Client: The target is a probable bacterial molybdenum cofactor guanylyltransferase: MRVSLQSLSRANNPSPQPSPLQEGERRNSCCKLTAVLLAGGESRRMGRDKATIIIRGKPLWEHQLEKLRTLEPEQLFVSARIDPSWRPGDVHFVADTAPSRGPLSGLAASIGRTTTSHLLALAVDMPWMSKTYLEFLCAQIESGCGVVPKIGDRAEPLAAIYPREANGDFRNVLTGADFSLQPLVRRLVDTEKLREISVTEEEQKLFWNVNELSDLTAL

The starting binder is a nanobody, numbered sequentially along its chain: QVQLQESGGGSVQAGGSLKLSCAASGRIFSDDVIGWFRQAPGQDREFVATIFGEDYTLYADSVKGRFTISRDNAKNTGYLQMNSLKPEDTAVYYCAALVLLNWDTGETKDYWGQGTQVTVSS

Structure prediction before any mutation:
Amino acid sequence: MRVSLQSLSRANNPSPQPSPLQEGERRNSCCKLTAVLLAGGESRRMGRDKATIIIRGKPLWEHQLEKLRTLEPEQLFVSARIDPSWRPGDVHFVADTAPSRGPLSGLAASIGRTTTSHLLALAVDMPWMSKTYLEFLCAQIESGCGVVPKIGDRAEPLAAIYPREANGDFRNVLTGADFSLQPLVRRLVDTEKLREISVTEEEQKLFWNVNELSDLTAL
Amino acid sequence: QVQLQESGGGSVQAGGSLKLSCAASGRIFSDDVIGWFRQAPGQDREFVATIFGEDYTLYADSVKGRFTISRDNAKNTGYLQMNSLKPEDTAVYYCAALVLLNWDTGETKDYWGQGTQVTVSS
Repeated sequence: MRVSLQSLSRANNPSPQPSPLQEGERRNSCCKLTAVLLAGGESRRMGRDKATIIIRGKPLWEHQLEKLRTLEPEQLFVSARIDPSWRPGDVHFVADTAPSRGPLSGLAASIGRTTTSHLLALAVDMPWMSKTYLEFLCAQIESGCGVVPKIGDRAEPLAAIYPREANGDFRNVLTGADFSLQPLVRRLVDTEKLREISVTEEEQKLFWNVNELSDLTAL
Repeated sequence: QVQLQESGGGSVQAGGSLKLSCAASGRIFSDDVIGWFRQAPGQDREFVATIFGEDYTLYADSVKGRFTISRDNAKNTGYLQMNSLKPEDTAVYYCAALVLLNWDTGETKDYWGQGTQVTVSS
């Protein structure tokens, strides 16, 4: 999918301000979160880990974990094939099942270890995803149902919130022959375990992946 | 209002080299995306190279090994070193910057230069 520089320019709907600690209550009382940083597992060749790209003086993994920490998740995971040397000691490592089936393996392993009602996933290589947008997604979840952003006809499964009830669906796909996330997401939508959220033109830049920068065009 | 200004274009024989510069009138290069794109007559604008952060680079297949993108954040300037130029590289080259204005909201702004002509004679 191509994303032009012009198409990424507007974020215009900030999340509602959550109440300060009224102990144990969030605006959405069903929202108990685990968060996972999907550190992608296979590209350690040449000693280059995209998680270690330096942005504003800090590595990308640190920026992304800071965003997740602002959501105050009950559990915080890093998912990868091999335990990253940079992983902080208070963040749990979740190994992909070998052989890795791409992001599906990381998501499946993480949702299988989720003890909360929902799992929020964020790809490490989406550096422009904002804490405000993640908070917006959190406000949209309900018991048994997560949310997935959608740009045009494609879902954004690596910046989404899954209900724990999807665990069986993830495991079923791993036993099959097609490990694509788009059909899995459609099935979760069709069975009401996910609700789609349309991404506005100005919000599309939030989903930029560092590997997709070549797709940027504008006049 | 920020402006990008390309320089360093011109005419060169096949096999030659040019170095393009992209100077910004304001501070828009502190860890933002800088890119180079080109447009030949009668063709769509196409991607050439990008740099993200300090040194994360991507290149179009047609220029890999010949072109090198770099940046000097202290000078608010991006560069494109073009070696082993071919007539097919003839185009107007545009600098672009995608600036993340607010990390908390994800607000961005993109900026484009006016372009600089590169002509490669066979």

Consultant: All the structures and outcomes here are computed predictions about the binding interface, not measurements.

Client: In the binder's CDR3, Leu98 rests against target Trp128, Lys205 and Trp208, while Thr105 hydrogen-bonds to target Ser130. What would you expect with phenylalanine in place of Leu98 and leucine in place of Thr105?

Consultant: Expect stronger binding, probably, so this variant becomes the baseline. Phe98 reaches a different patch, target Leu216 and Thr217, and Leu105 trades the hydrogen bond for contact with Thr132. Either substitution could be responsible.

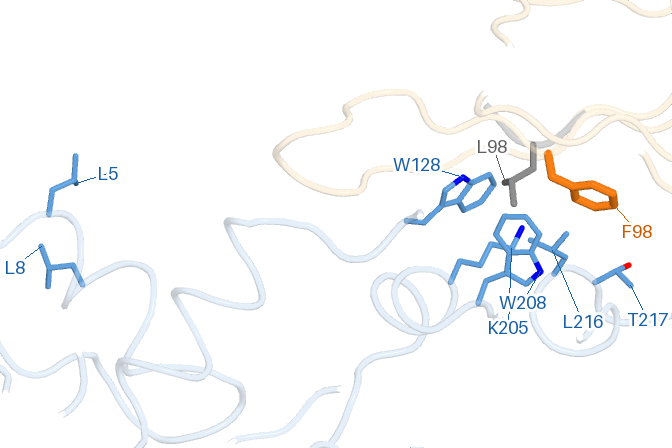
Phenylalanine in place of Leu98, with the old side chain gray, the new one orange and target residues, including Trp128, Leu216 and Thr217, blue. Only one of the repeated predictions is pictured each time, with dashes for its possible hydrogen bonds; the description keeps to bonds found in a majority of the models.

Client: Gly106 in CDR3 only grazes target Trp128, Ser130 and Leu206. Is isoleucine in its place tolerated without loss of affinity?

Consultant: No, predicted affinity falls sharply. Ile106 does pack against Leu206, but the loop may need glycine's flexibility or small size.

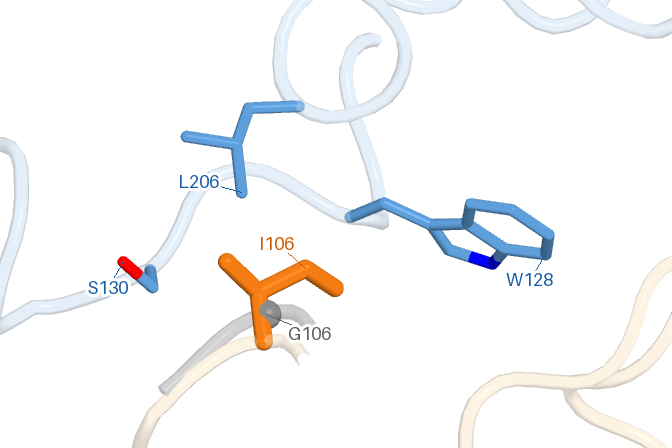
Isoleucine in place of Gly106, with target Trp128, Ser130 and Leu206.

Client: Asp104 in CDR3 touches target Lys131 and makes backbone hydrogen bonds with Thr132. Is binding preserved with tyrosine in its place?

Consultant: No, predicted binding is greatly reduced, and the variant has no reliable docked arrangement. The bulky ring might disturb the backbone pairing, but there are no dependable contacts to judge by.

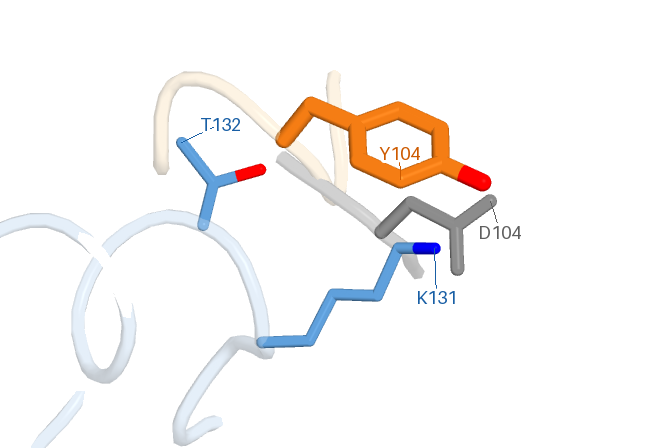
Tyrosine in place of Asp104, with target Lys131 and Thr132.

Client: The baseline's Leu105 lies against target Thr132. What would you expect with threonine back in its place?

Consultant: Expect tighter binding, making this the new baseline. Thr105 recovers the hydrogen bond to target Ser130, which suggests that a small polar residue suits this spot. Phe98 is now the only difference from the start, so it earns credit for the earlier gain.

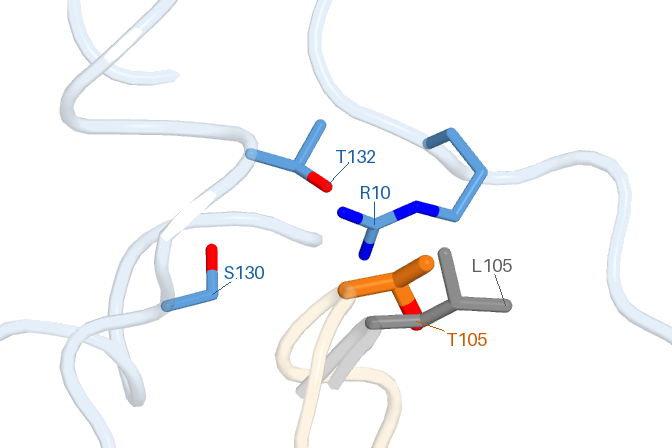
Threonine in place of Leu105, with target Ser130 and Thr132.

Client: Asp32 in CDR1 makes only glancing contact with target Trp128. Is serine in its place tolerated?

Consultant: Yes, predicted affinity even improves, and Ser32 joins the baseline. It too hardly meets Trp128. Elsewhere, binder Phe37 gains target Leu219 and binder Asp31 loses target Ile55. Shedding a charge beside a hydrophobic ring may help, though the contacts offer no clear explanation.

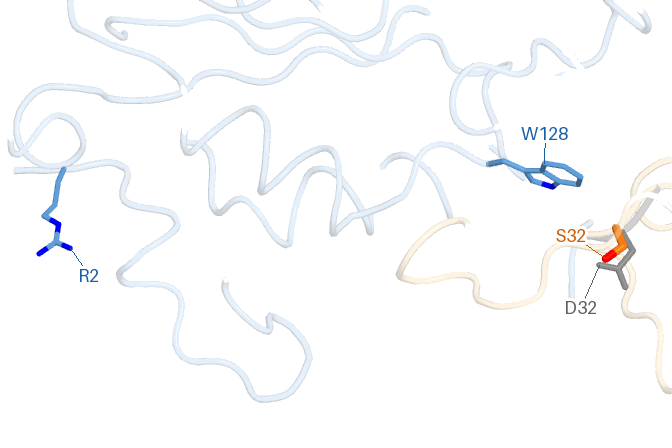
Serine in place of Asp32, with target Arg2 and Trp128.

Client: Phe98 sits against target Leu216 and Thr217. Is binding preserved with leucine back in its place?

Consultant: No, modelled binding is much weaker. Leu98 touches target Trp128, Trp208 and Leu216 but misses Thr217, and the binder's framework Phe37 loses target Leu213 and Thr217. The aromatic ring probably seats this hydrophobic patch better.

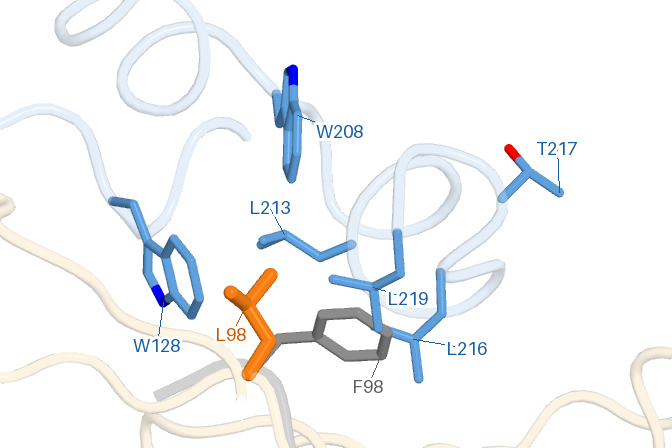
Leucine in place of Phe98, with target Trp128, Trp208, Leu216 and Thr217.

Client: Leu100 in CDR3 leans on target Trp128. What would you expect with methionine in its place?

Consultant: Expect weaker binding, likely. Met100 still meets Trp128, but CDR1 loses its hold: Phe29 and Ser30 let go of target Arg56, and Asp31 loses its hydrogen bond to Trp128. Leucine's compact, branched shape may help keep those contacts aligned.

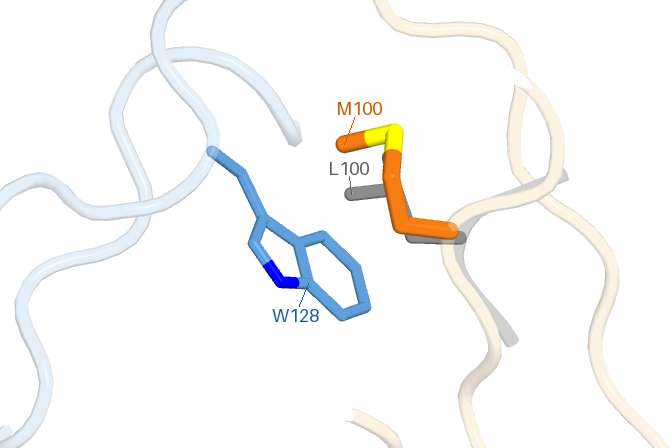
Methionine in place of Leu100, with target Trp128.

Client: Returning to Phe98, on target Leu216 and Thr217, is valine in its place tolerated?

Consultant: No, affinity is predicted to drop. Val98 touches target Trp128, Lys205, Leu216 and Leu219, while binder Phe37 loses target Leu213 and Leu219. Like leucine, valine misses Thr217, so hydrophobicity alone seems insufficient without the ring's reach.

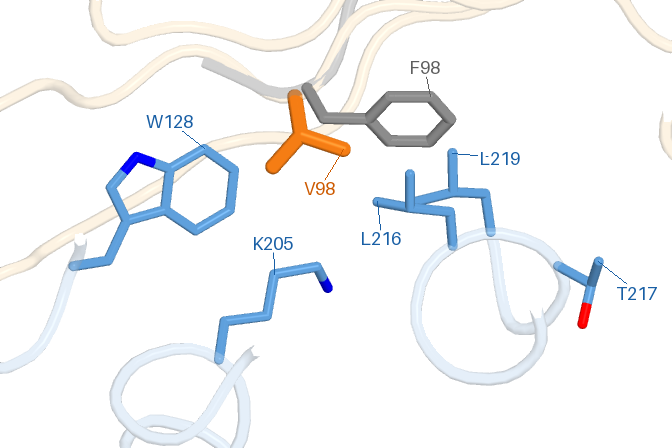
Valine in place of Phe98, with target Trp128, Lys205, Leu216, Thr217 and Leu219.

Client: Val33 in CDR1 nestles against target Trp208 and Leu216. Is binding preserved with methionine in its place?

Consultant: No, computed binding is far weaker. Met33 keeps both partners, yet binder Phe29 and Ser30 lose target Arg56, and Asp31 loses its bond to target Trp128. The longer side chain plausibly pushes CDR1 out of position.

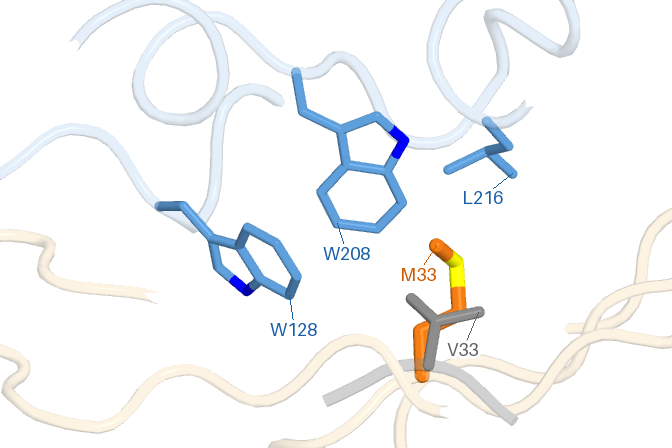
Methionine in place of Val33, with target Trp128, Trp208 and Leu216.

Client: In CDR3, Thr108 contacts target Trp128 and Lys205, and Asp110 forms a salt bridge with that lysine. What would you expect with leucine in place of Thr108 and glutamate in place of Asp110?

Consultant: Expect much weaker binding. Both new residues keep the old partners, salt bridge included, but binder Phe37 loses target Leu213 and Leu219, and Phe98 loses target Thr217. The hydrophobic patch seems to be disturbed, though this variant cannot show by which substitution.

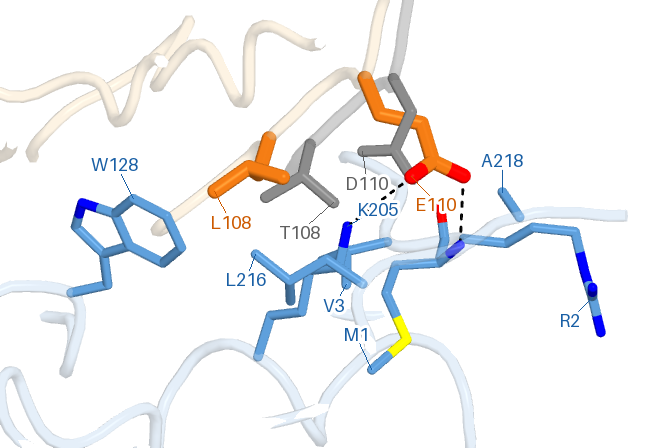
Leucine in place of Thr108 and glutamate in place of Asp110, with target Trp128 and Lys205.

Client: Trp103 in CDR3 lies against target His63 and Lys67, and Asp104 hydrogen-bonds with target Thr132. Are serine in place of Trp103 and isoleucine in place of Asp104 tolerated together?

Consultant: No, the predicted loss of affinity is large, and the binder shifts on the target. Ser103 hydrogen-bonds to His63, while Ile104 touches Glu66, Lys67 and Lys131, pairing its backbone with Lys131 instead of Thr132. CDR1 contacts with target Arg56 and Trp128 also go. Losing the broad tryptophan ring, the Thr132 pairing or both could be the cause.

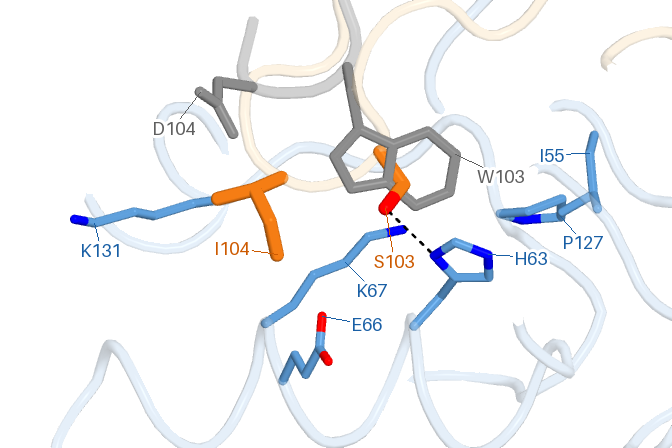
Serine in place of Trp103 and isoleucine in place of Asp104, with target His63, Glu66, Lys67 and Lys131.

Client: Take Thr108 again, beside target Trp128 and Lys205. Is binding preserved with leucine in its place and nothing else changed?

Consultant: No, predicted binding is greatly reduced, so this substitution could by itself account for the loss seen alongside Glu110. Leu108 keeps both partners, but binder Phe37 again loses target Leu213 and Leu219, and Val33 loses target Leu216. A purely hydrophobic side chain may sit poorly by the charged lysine.

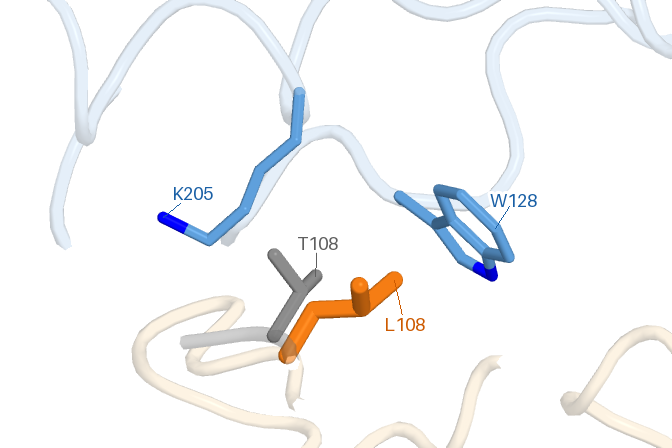
Leucine in place of Thr108, with target Trp128 and Lys205.

Client: What would you expect with phenylalanine in place of Leu100, which rests on target Trp128?

Consultant: Expect a large drop in binding. Phe100 still touches Trp128, but binder Phe29 loses target Arg56, Asp31 its bond to Trp128, and Val33 its contact with Trp208. As with methionine, a different shape here appears to unsettle CDR1.

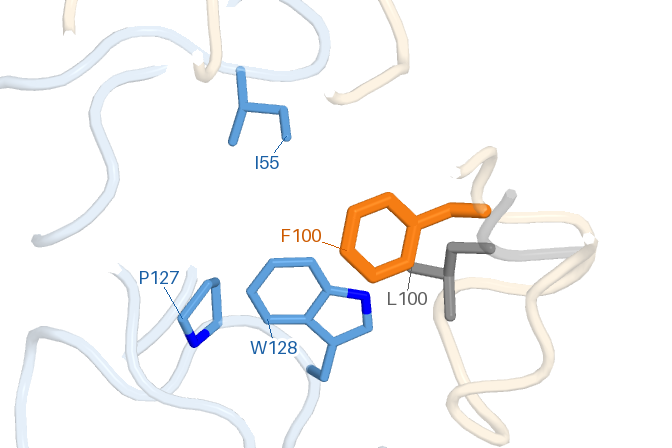
Phenylalanine in place of Leu100, with target Ile55, Pro127 and Trp128.

Client: Phe29 in CDR1 lies along target Arg56, and Thr108 meets target Trp128 and Lys205. Are tyrosine in place of Phe29 and glutamate in place of Thr108 tolerated?

Consultant: Yes, with predicted affinity about unchanged, so the baseline stays. Tyr29 keeps Arg56, and Glu108 keeps both partners while adding a salt bridge to Lys205. That fits a preference for polarity at 108, although the two substitutions could be offsetting each other.

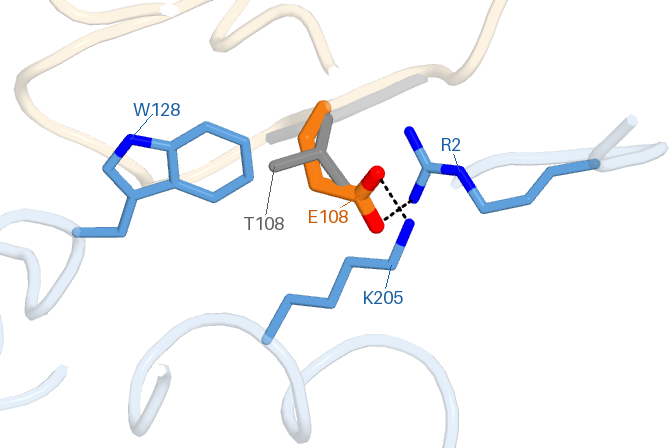
Glutamate in place of Thr108, with target Arg2, Trp128 and Lys205.

Client: Gly53 in CDR2 just brushes target Ile53, Ile54 and Ile55. Is binding preserved with arginine in its place?

Consultant: No, predicted binding is far weaker, with no trustworthy placement of the binder. A long, charged side chain probably finds no room against this hydrophobic stretch.

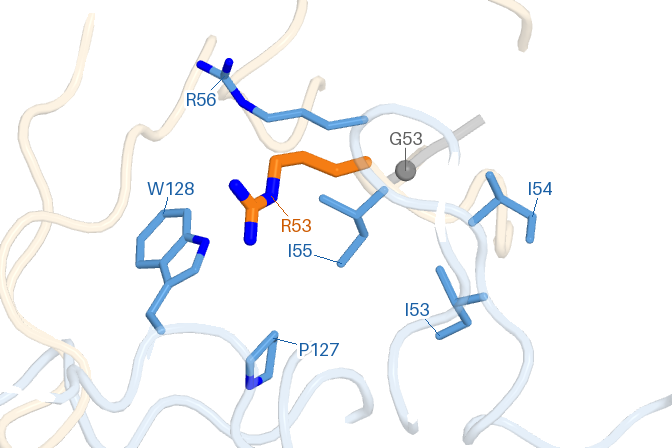
Arginine in place of Gly53, laid onto the baseline's pose, with target Ile53, Ile54, Ile55 and Arg56.

Client: Which design comes out best overall?

Consultant: The one with serine in place of Asp32 and phenylalanine in place of Leu98. It has a confidently modelled interface and is predicted to bind far better than the start: QVQLQESGGGSVQAGGSLKLSCAASGRIFSDSVIGWFRQAPGQDREFVATIFGEDYTLYADSVKGRFTISRDNAKNTGYLQMNSLKPEDTAVYYCAAFVLLNWDTGETKDYWGQGTQVTVSS

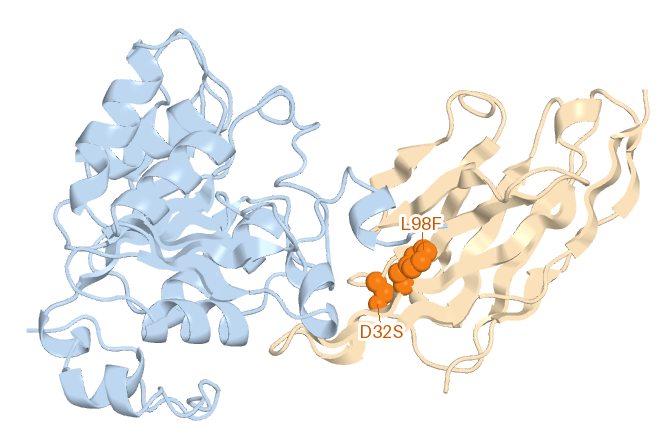
The whole final complex, target pale blue and binder pale orange, with the side chains that differ from the start as orange spheres.

Client: What does this target want from a binder?

Consultant: The predictions favor hydrophobic cover over target Trp208, Leu213, Leu216, Thr217 and Leu219, supplied by an aromatic ring at binder position 98, a compact Val33 and the framework's Phe37. Near target Trp128 they favor leucine at 100 and serine over aspartate at 32. In CDR2, Phe52 and Tyr56 cover target Ile53 and Val210, though neither was varied.

Around that core, they favor keeping binder Phe29, Ser30 and Asp31 on target Arg56, Trp103 on His63 and Lys67, and the hydrogen bonds from Asp104 and Thr105 to Thr132 and Ser130. Target Lys205 appears to suit a polar residue at 108 and an acidic one at 110.

They disfavor bulky replacements for the binder's glycines at 53 and 106, longer or larger side chains at 33 and 100, smaller ones at 98, tyrosine at 104, and leucine at 105 or 108. A substitution can keep all its own contacts and still weaken predicted binding, so watch whether CDR1 and the hydrophobic patch stay seated.